The target is a redoxin domain-containing protein from Colwellia.

Target sequence: MNMSAIKQVTLQLFLITLLSMSSTLALAQGEVFTKVAFEQVKSKYKGQRWLMLMWSIDCPPCMKELSLIQKLRKEKPSLTVVIVNTDADEESFSEVRKILTQFELQDLDNYYFADGEADSSRYIIDPSWYGELPRSYFVEPNATFHGKSGLIAESFLKKWFQI

Starting binder: EEDFFDDDFYVFEYERPNGSYFRYAAYLDPDDPDFDPDYDEAYRLDANDPDGPNGDARLRRAYRRRR

Here is the predicted structure of the unmutated complex.
Amino acid sequence: MNMSAIKQVTLQLFLITLLSMSSTLALAQGEVFTKVAFEQVKSKYKGQRWLMLMWSIDCPPCMKELSLIQKLRKEKPSLTVVIVNTDADEESFSEVRKILTQFELQDLDNYYFADGEADSSRYIIDPSWYGELPRSYFVEPNATFHGKSGLIAESFLKKWFQI
Amino acid sequence: EEDFFDDDFYVFEYERPNGSYFRYAAYLDPDDPDFDPDYDEAYRLDANDPDGPNGDARLRRAYRRRR
Repeated sequence: MNMSAIKQVTLQLFLITLLSMSSTLALAQGEVFTKVAFEQVKSKYKGQRWLMLMWSIDCPPCMKELSLIQKLRKEKPSLTVVIVNTDADEESFSEVRKILTQFELQDLDNYYFADGEADSSRYIIDPSWYGELPRSYFVEPNATFHGKSGLIAESFLKKWFQI
Repeated sequence: EEDFFDDDFYVFEYERPNGSYFRYAAYLDPDDPDFDPDYDEAYRLDANDPDGPNGDARLRRAYRRRR
């Protein structure tokens, strides 16, 4: 192998390494919420009892709910919660990531409404939801969705997750 | 399961100084098993208090909702 071929292989390895490193900055806030993403998460948890929890940084009672999920995960690690951030404002996304990390929820399936896409994203989930918070969907194994607004009591969550 | 998903609740619509809105859901009946006085009562009582949790936002509408 001549000196020119060695330099070409070295450059190609360096470029491949750079591409690999750039992908390690995945956001803790999860995946952008789309109709496709919603169908995928519903399919993933079909046959299970799960919770889809909506939250925003402007929702203080939502912080109590995130804390409750953190607490209950330690008691029953198998519980299934999908976290959906509804801020739909890219200027809030760094704070969203901090809050998810603070509550140790970044490893759950997290979704976020894309910047400026609050109304269309809400409509994908449930056209009858007016966007009020707190808001959650309790999903049965047969994929029946039960919407619930207002702060969720701890006893309600324990009963739902059979803790 | 049981019928506890079909509760009535209130929506409080607040307008921020910049003209944007947010909507807060609360239970108003203290006998409601989902009622939490730390959140449901406090936010309602502080609706027009500039030092409260809603800051300079002003309550514009309140209405009852189901499901």

All structures and binding effects here are computed, not measured.

## Mutant 1

The binder edits are D3->L, at a loop residue with no lasting contact, and Y27->V, in the second strand, where tyrosine hydrogen-bonds to the target's K148 and S149 and rests against G150. Once both are introduced, the binder is predicted to bind more tightly, and becomes the current lead. V27 only grazes the target, but L3 settles against its F156, K159 and W160. Covering that largely hydrophobic helical surface may outweigh the lost hydrogen bonds.

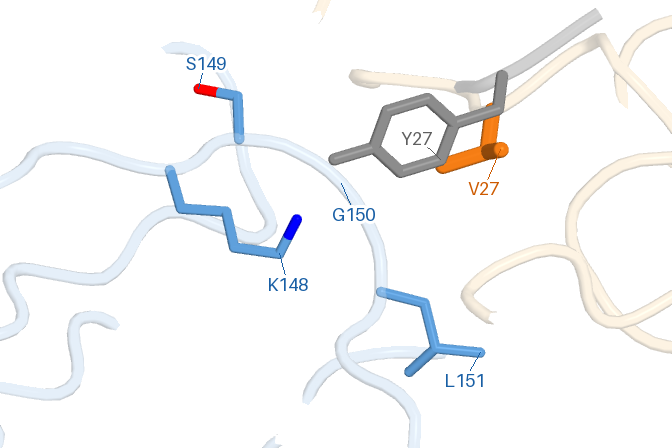
Y27->V beside target K148, S149, G150 and L151, with the old side chain gray, the new one orange and target residues blue. Throughout, dashed lines are the polar contacts of just the one model drawn; the text follows the consensus of the predictions, so the two can differ.

## Mutant 2

E1->L replaces a residue that brushes the target's K159. A25->I alters a strand residue that lies against target E132 and S149 and pairs backbones with L133. This variant is predicted to bind far less avidly than the current lead. No reliable complex emerges; I suspect isoleucine is too bulky for the closely paired strands.

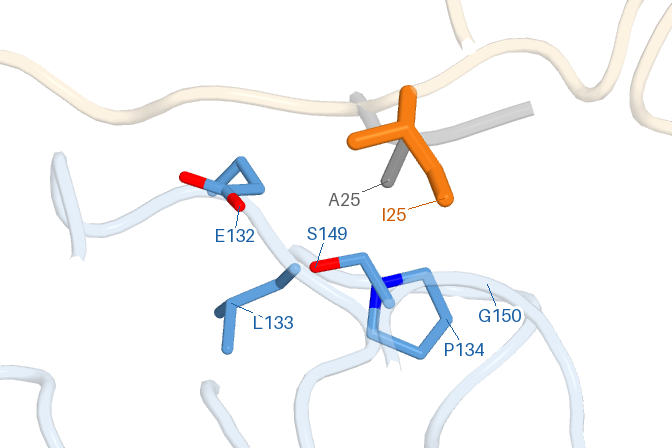
A25->I with target E132, L133, P134, S149 and G150.

## Mutant 3

F5->L changes a loop ring nestled among the target's F138, H146, F156 and W160, and F9->L a first-strand ring against its E132 and S149. In the model, this looks like a worse binder than the current lead. L5 disengages and the binder's F4 moves into much of its place, while L9 keeps only S149. Leucine probably covers these surfaces less well than a ring.

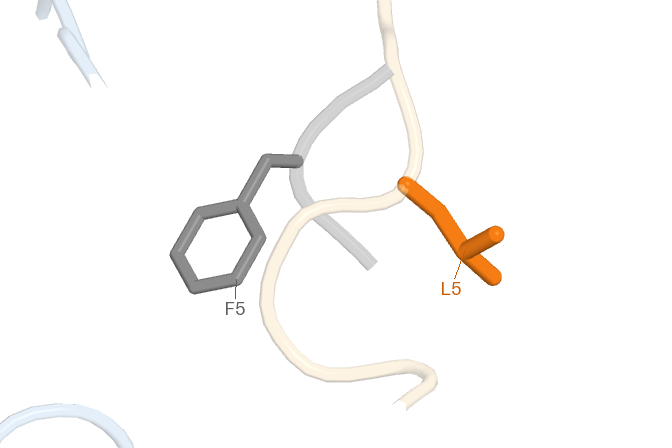
F5->L, with the old binder laid onto the new pose and no target residue near enough to draw.

## Mutant 4

F9->L, at the contact with target E132 and S149, now accompanies D36->E, in a loop where aspartate forms a salt bridge with target K64 and touches L151. With both present, the binder's hold is expected to loosen sharply. No dependable pose is found. Glutamate keeps the charge, so its extra length may matter, though F9->L could share the blame.

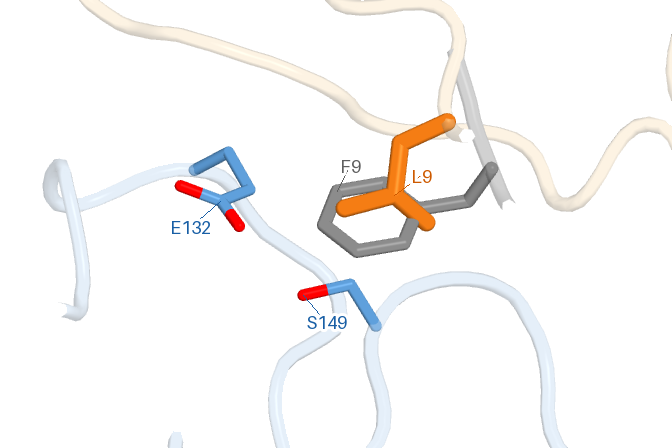
F9->L with target E132 and S149.

## Mutant 5

The binder's R23 lies along target Y130 and E132 and pairs backbones with L133; its terminal R67 hydrogen-bonds to target G147. Once R23->V and R67->E are introduced, predicted binding weakens. V23 keeps the pairing but loses Y130, presumably for lack of reach. E67 gains a salt bridge to target R135 but sits near the like-charged E132.

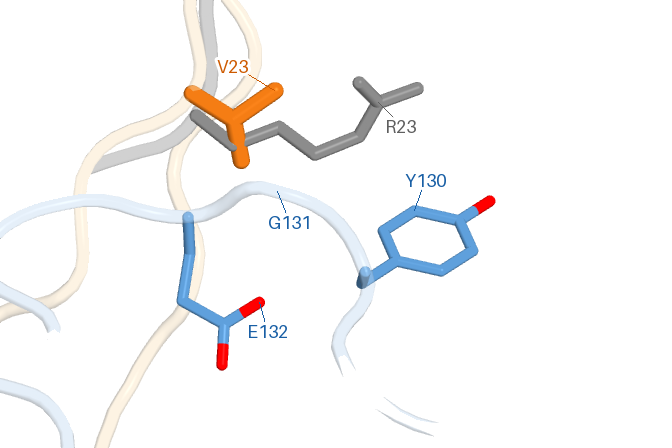
R23->V with target Y130, G131 and E132.

## Mutant 6

F5->Q removes the ring from the target's aromatic patch around F138 and F156, and R67->Q replaces the arginine on target G147. The variant is expected to bind about as well as the current lead, which stays. Q5 disengages, but the binder's F4 fills in again, and Q67 meets target K148 and hydrogen-bonds to the S149 backbone. Together these may offset the loss.

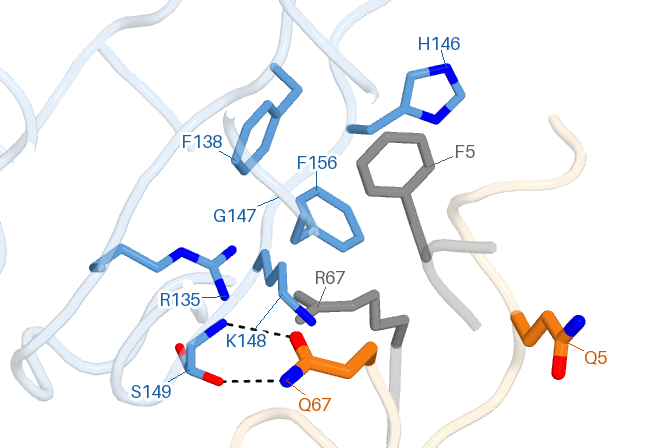
R67->Q and F5->Q with target R135, F138, H146, G147, K148, S149 and F156.

## Mutant 7

A25->V changes the alanine paired with target L133. R65->Y and R67->D replace third-strand arginines, the first touching target S128 and Y130, the second G147. Computationally, this looks like a far worse binder. There is no trustworthy complex to inspect, but a second failure with a branched residue at 25 suggests that space there is tight.

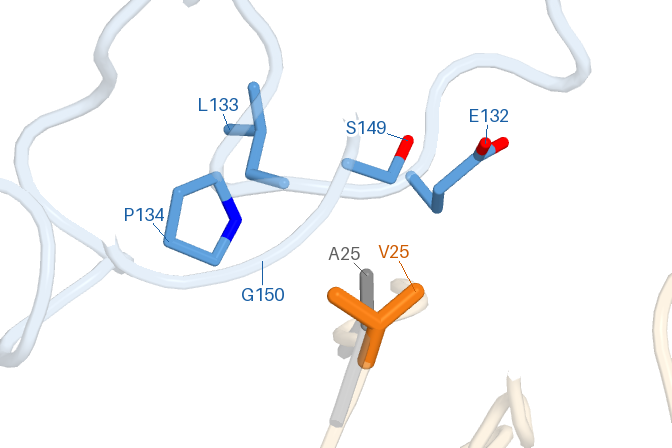
A25->V with target E132, L133, P134, S149 and G150.

## Mutant 8

The binder's D34 bonds to target K148 and the A153 backbone, its helical Y39 covers target P60, P61, K64 and L151, and its R67 meets G147. With D34->I, Y39->K and R67->Y present, its hold is predicted to loosen. Y67 stays against G147, but I34 and K39 disengage, and the binder's D36 loses its contacts too. Isoleucine has no side-chain hydrogen bond to offer, and lysine may be repelled by K64.

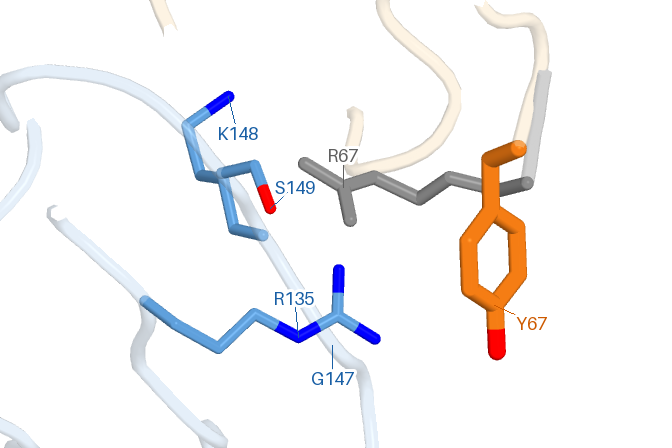
R67->Y with target R135, G147, K148 and S149.

## Mutant 9

R23->K changes the arginine along target Y130 and E132, and Y63->W enlarges a third-strand ring that skims Y130. Once both are introduced, modelled binding is weaker. Yet K23 keeps the old contacts and adds a hydrogen bond to the Y130 backbone, while W63 still only skims. The contacts don't explain this result.

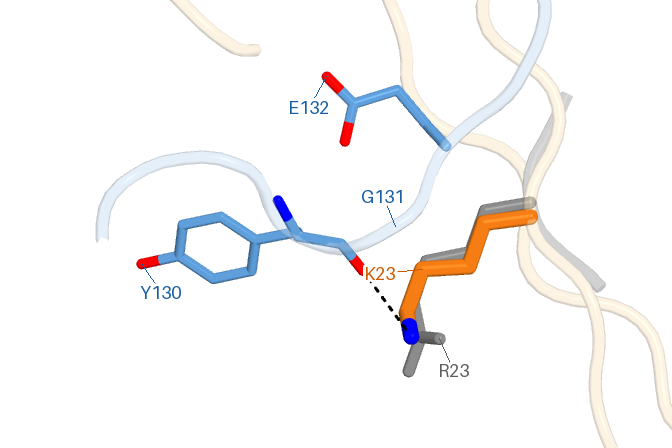
R23->K with target Y130, G131 and E132.

## Mutant 10

F5->K and F9->N replace the rings on the target's aromatic patch and on its E132 and S149; R67->E reverses the charge beside target G147. This variant is predicted to bind less avidly than the current lead. The binder's F4 stands in for the detached K5, and E67 pairs with target R135, but N9 loses E132 and L3 loses W160. Reduced nonpolar coverage is a plausible cause.

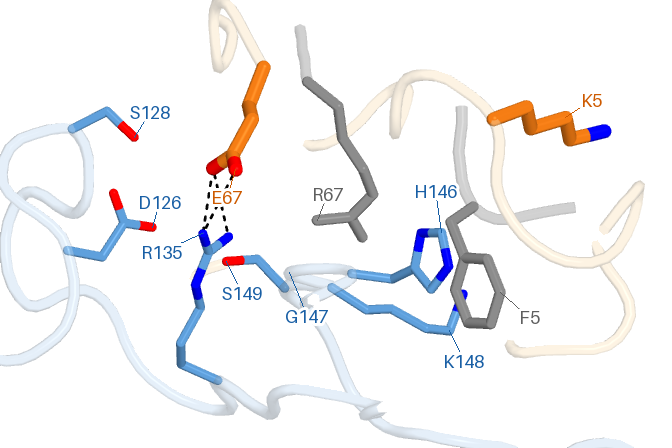
F5->K and R67->E with target D126, S128, R135, H146, G147, K148 and S149.

## Mutant 11

E1->Q and F4->D change loop residues that brush target K159 and F156, respectively. D34->N removes the charge from a residue bonded to target K148 and A153. In the model, this looks like a better binder, and it becomes the current lead. Q1 and D4 remain marginal, and N34 keeps the A153 hydrogen bond while giving up the salt bridge. The binder's D6 backbone now bonds to K148, and its D7 pairs with target R135, so the gain may come from a reseated loop.

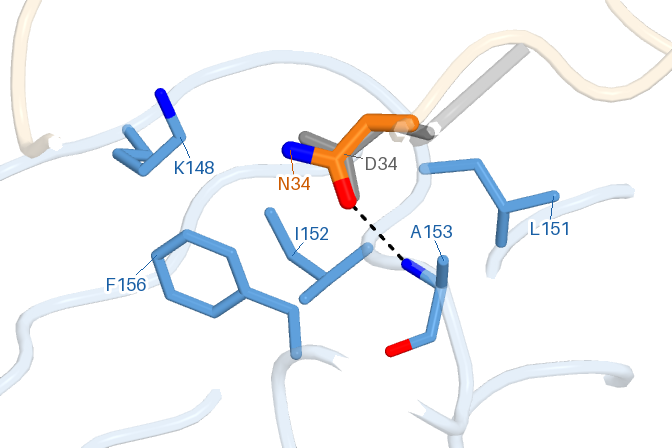
D34->N with target K148, L151, I152, A153 and F156.

## Mutant 12

D36->L and Y39->R both alter residues touching target K64 and L151, with Y39 also covering P60 and P61. With both present, the binder's hold is expected to loosen. Neither new side chain engages, the pose shifts, and the recent D6 and D7 contacts give way. Removing an acid and adding a base beside K64 is probably unfavorable.

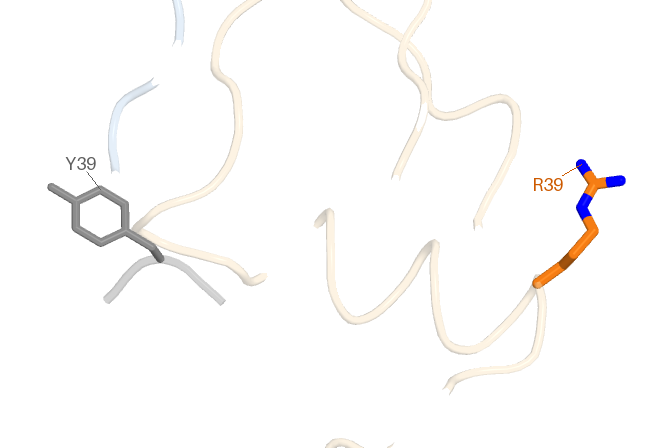
Y39->R, with the old binder laid onto the new pose and no target residue within drawing range.

## Mutant 13

F5->W enlarges the ring in the target's aromatic patch, and D36->N neutralizes the partner of target K64. Once both are introduced, predicted binding is neither tighter nor weaker, so the current lead stays. W5 keeps the whole patch and adds target K148; N36 retains L151 but loses the salt bridge. The effects may cancel, or both may be small.

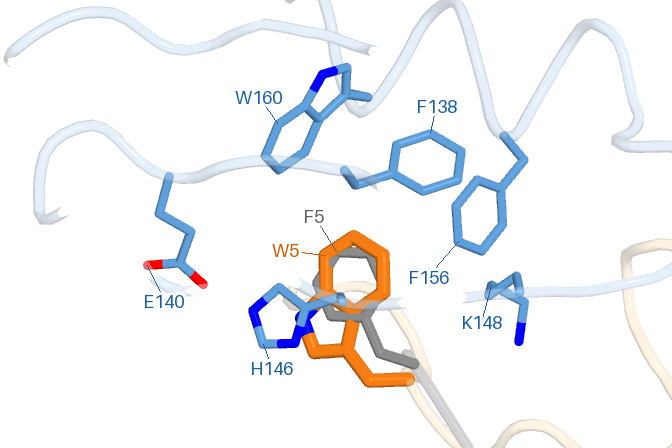
F5->W with target F138, E140, H146, K148, F156 and W160.

## Mutant 14

The binder's D7 bonds to target R135 and S149 while resting against G147 and K148; its R65 meets target S128 and Y130. The D7->M, R65->Y variant is predicted to bind about as well as the current lead, and is not kept. M7 retains only G147 and K148, and Y65 disengages. The lost polar bonds appear dispensable, perhaps offset by new contacts from the binder's F5 and Y43.

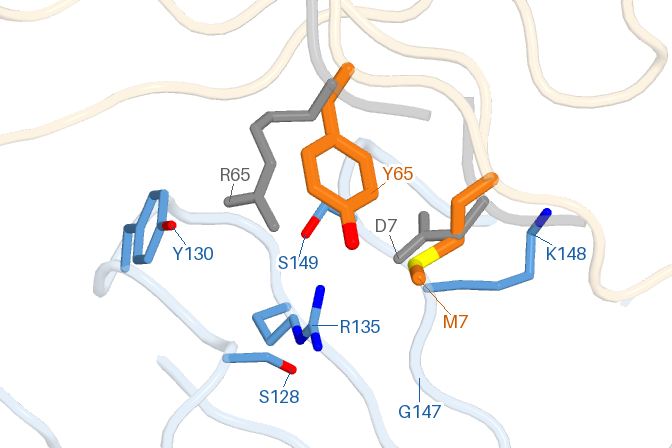
D7->M and R65->Y with target S128, Y130, R135, G147, K148 and S149.

## Mutant 15

F9->Y adds a hydroxyl to the ring on target E132 and S149, Y39->V shrinks the residue covering target P60, P61, K64 and L151, and G52->A alters a loop away from steady contact. In the model, this looks like neither a better nor a worse binder, and the current lead stands. Y9 hydrogen-bonds to E132, V39 loses only P60, and A52 stays uninvolved. Losing the binder's D6 bond and D7's bridge to target R135 may cancel any gain.

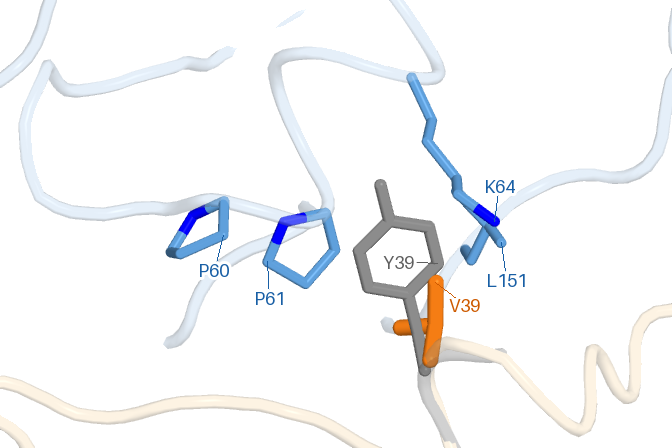
Y39->V with target P60, P61, K64 and L151.

## Mutant 16

D4->E lengthens a residue grazing target K148 and F156, F5->Q takes the ring from the aromatic patch, and R23->Y replaces the arginine along target Y130 and E132. With all three present, the binder's hold is predicted to loosen greatly. No convincing pose results. F5->Q was tolerated earlier, but F4 is no longer there to substitute; R23->Y may also contribute.

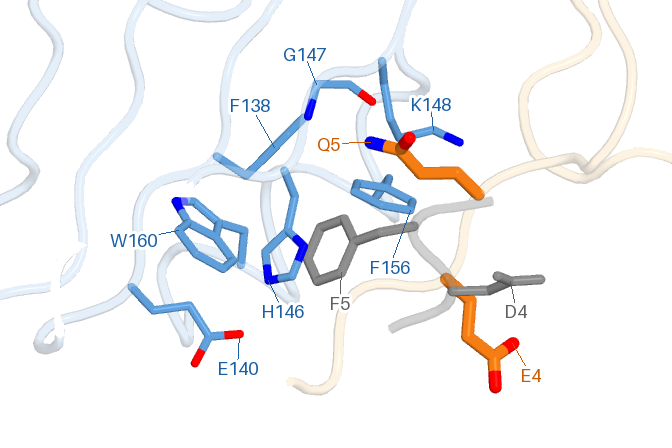
F5->Q and D4->E, laid onto the earlier design's pose, with target F138, E140, H146, G147, K148, F156 and W160.

## Mutant 17

F22->E replaces a second-strand ring against target D58, N34->S shortens the residue bonded to target A153, and L45->E changes a helix position without stable contact. Once these are introduced, computed binding weakens. Neither glutamate engages, and S34 loses the hydrogen bond. Serine may be too short, and E22 may be repelled by D58.

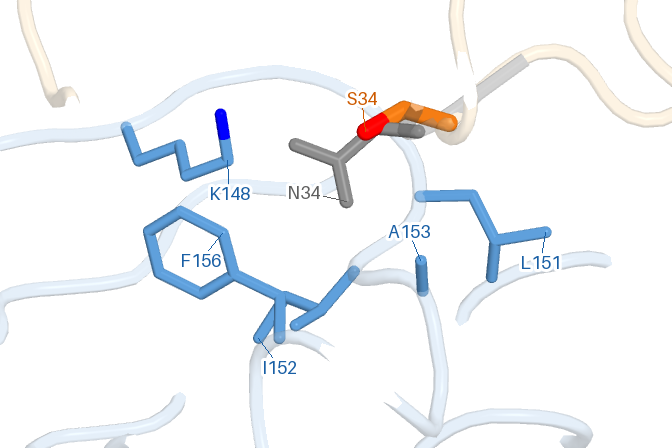
N34->S with target K148, L151, I152, A153 and F156.

## Mutant 18

F9->Y, at target E132 and S149, now comes with Y39->T, at target P60, P61, K64 and L151. This variant is expected to bind more avidly, and becomes the current lead. Y9 again hydrogen-bonds to E132, while T39 keeps L151 and hydrogen-bonds to K64. The binder's Y43 reaches target P61, and its N54 bonds to the D58 backbone. Comparison with mutant 15 suggests that threonine's hydroxyl helps, although that variant also carried G52->A.

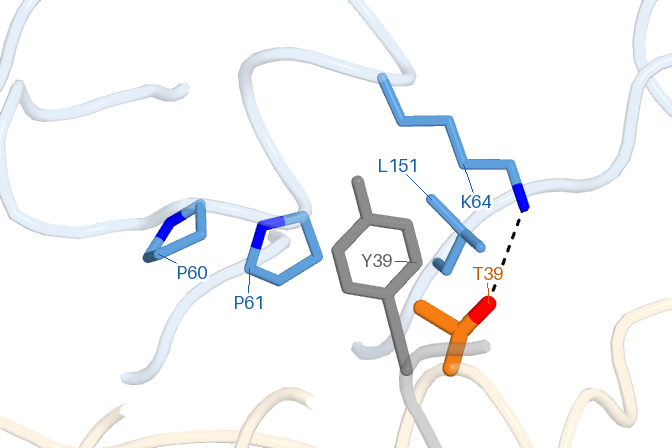
Y39->T with target P60, P61, K64 and L151.

## Mutant 19

F5->N removes the ring from the target's aromatic patch, and N34->F replaces a residue touching target I152 and F156 and bonded to A153. In the model, this looks like a far worse binder than the current lead. N5 merely brushes target K148. F34 reaches F138 and F156 but forfeits the hydrogen bond, and the binder's D6 and D7 lose bonds too. A ring arriving from 34 apparently cannot replace the one at 5.

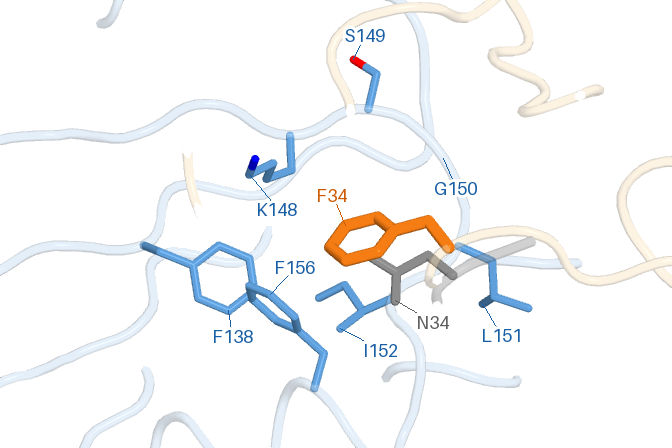
N34->F with target F138, K148, S149, G150, L151, I152 and F156.

## What the target wants

The best design is mutant 18, which carries E1->Q, D3->L, F4->D, F9->Y, Y27->V, D34->N and Y39->T. It is predicted to bind far better than the starting binder, with a confidently modelled interface.

Final binder: QELDFDDDYYVFEYERPNGSYFRYAAVLDPDDPNFDPDTDEAYRLDANDPDGPNGDARLRRAYRRRR

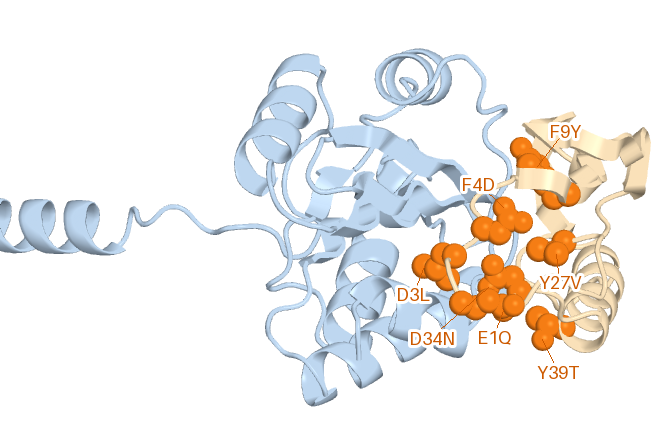
The whole final complex, with the target pale blue, the binder pale orange and side chains that differ from the start as orange spheres.

Since edits always came in groups, preferences at single positions are inferences. The predictions favor covering the target's F138, H146, F156 and W160 patch with an aromatic residue at binder position 5, supported by leucine at 3. They also favor a strand paired with target L133, carrying a small alanine at 25 and arginine at 23, with a ring at 9, tyrosine in the best design, against target E132 and S149.

Near the target's K64, L151 and A153, they favor compact polar binder residues: asparagine at 34, aspartate or asparagine at 36, and threonine at 39. The binder's D7 and R65 look more replaceable. The changes to avoid are branched side chains at 25, positive charge at 39, loss of the ring at 9 or of the A153 hydrogen bond at 34, and removal of the ring at 5 when no neighbor can take its place.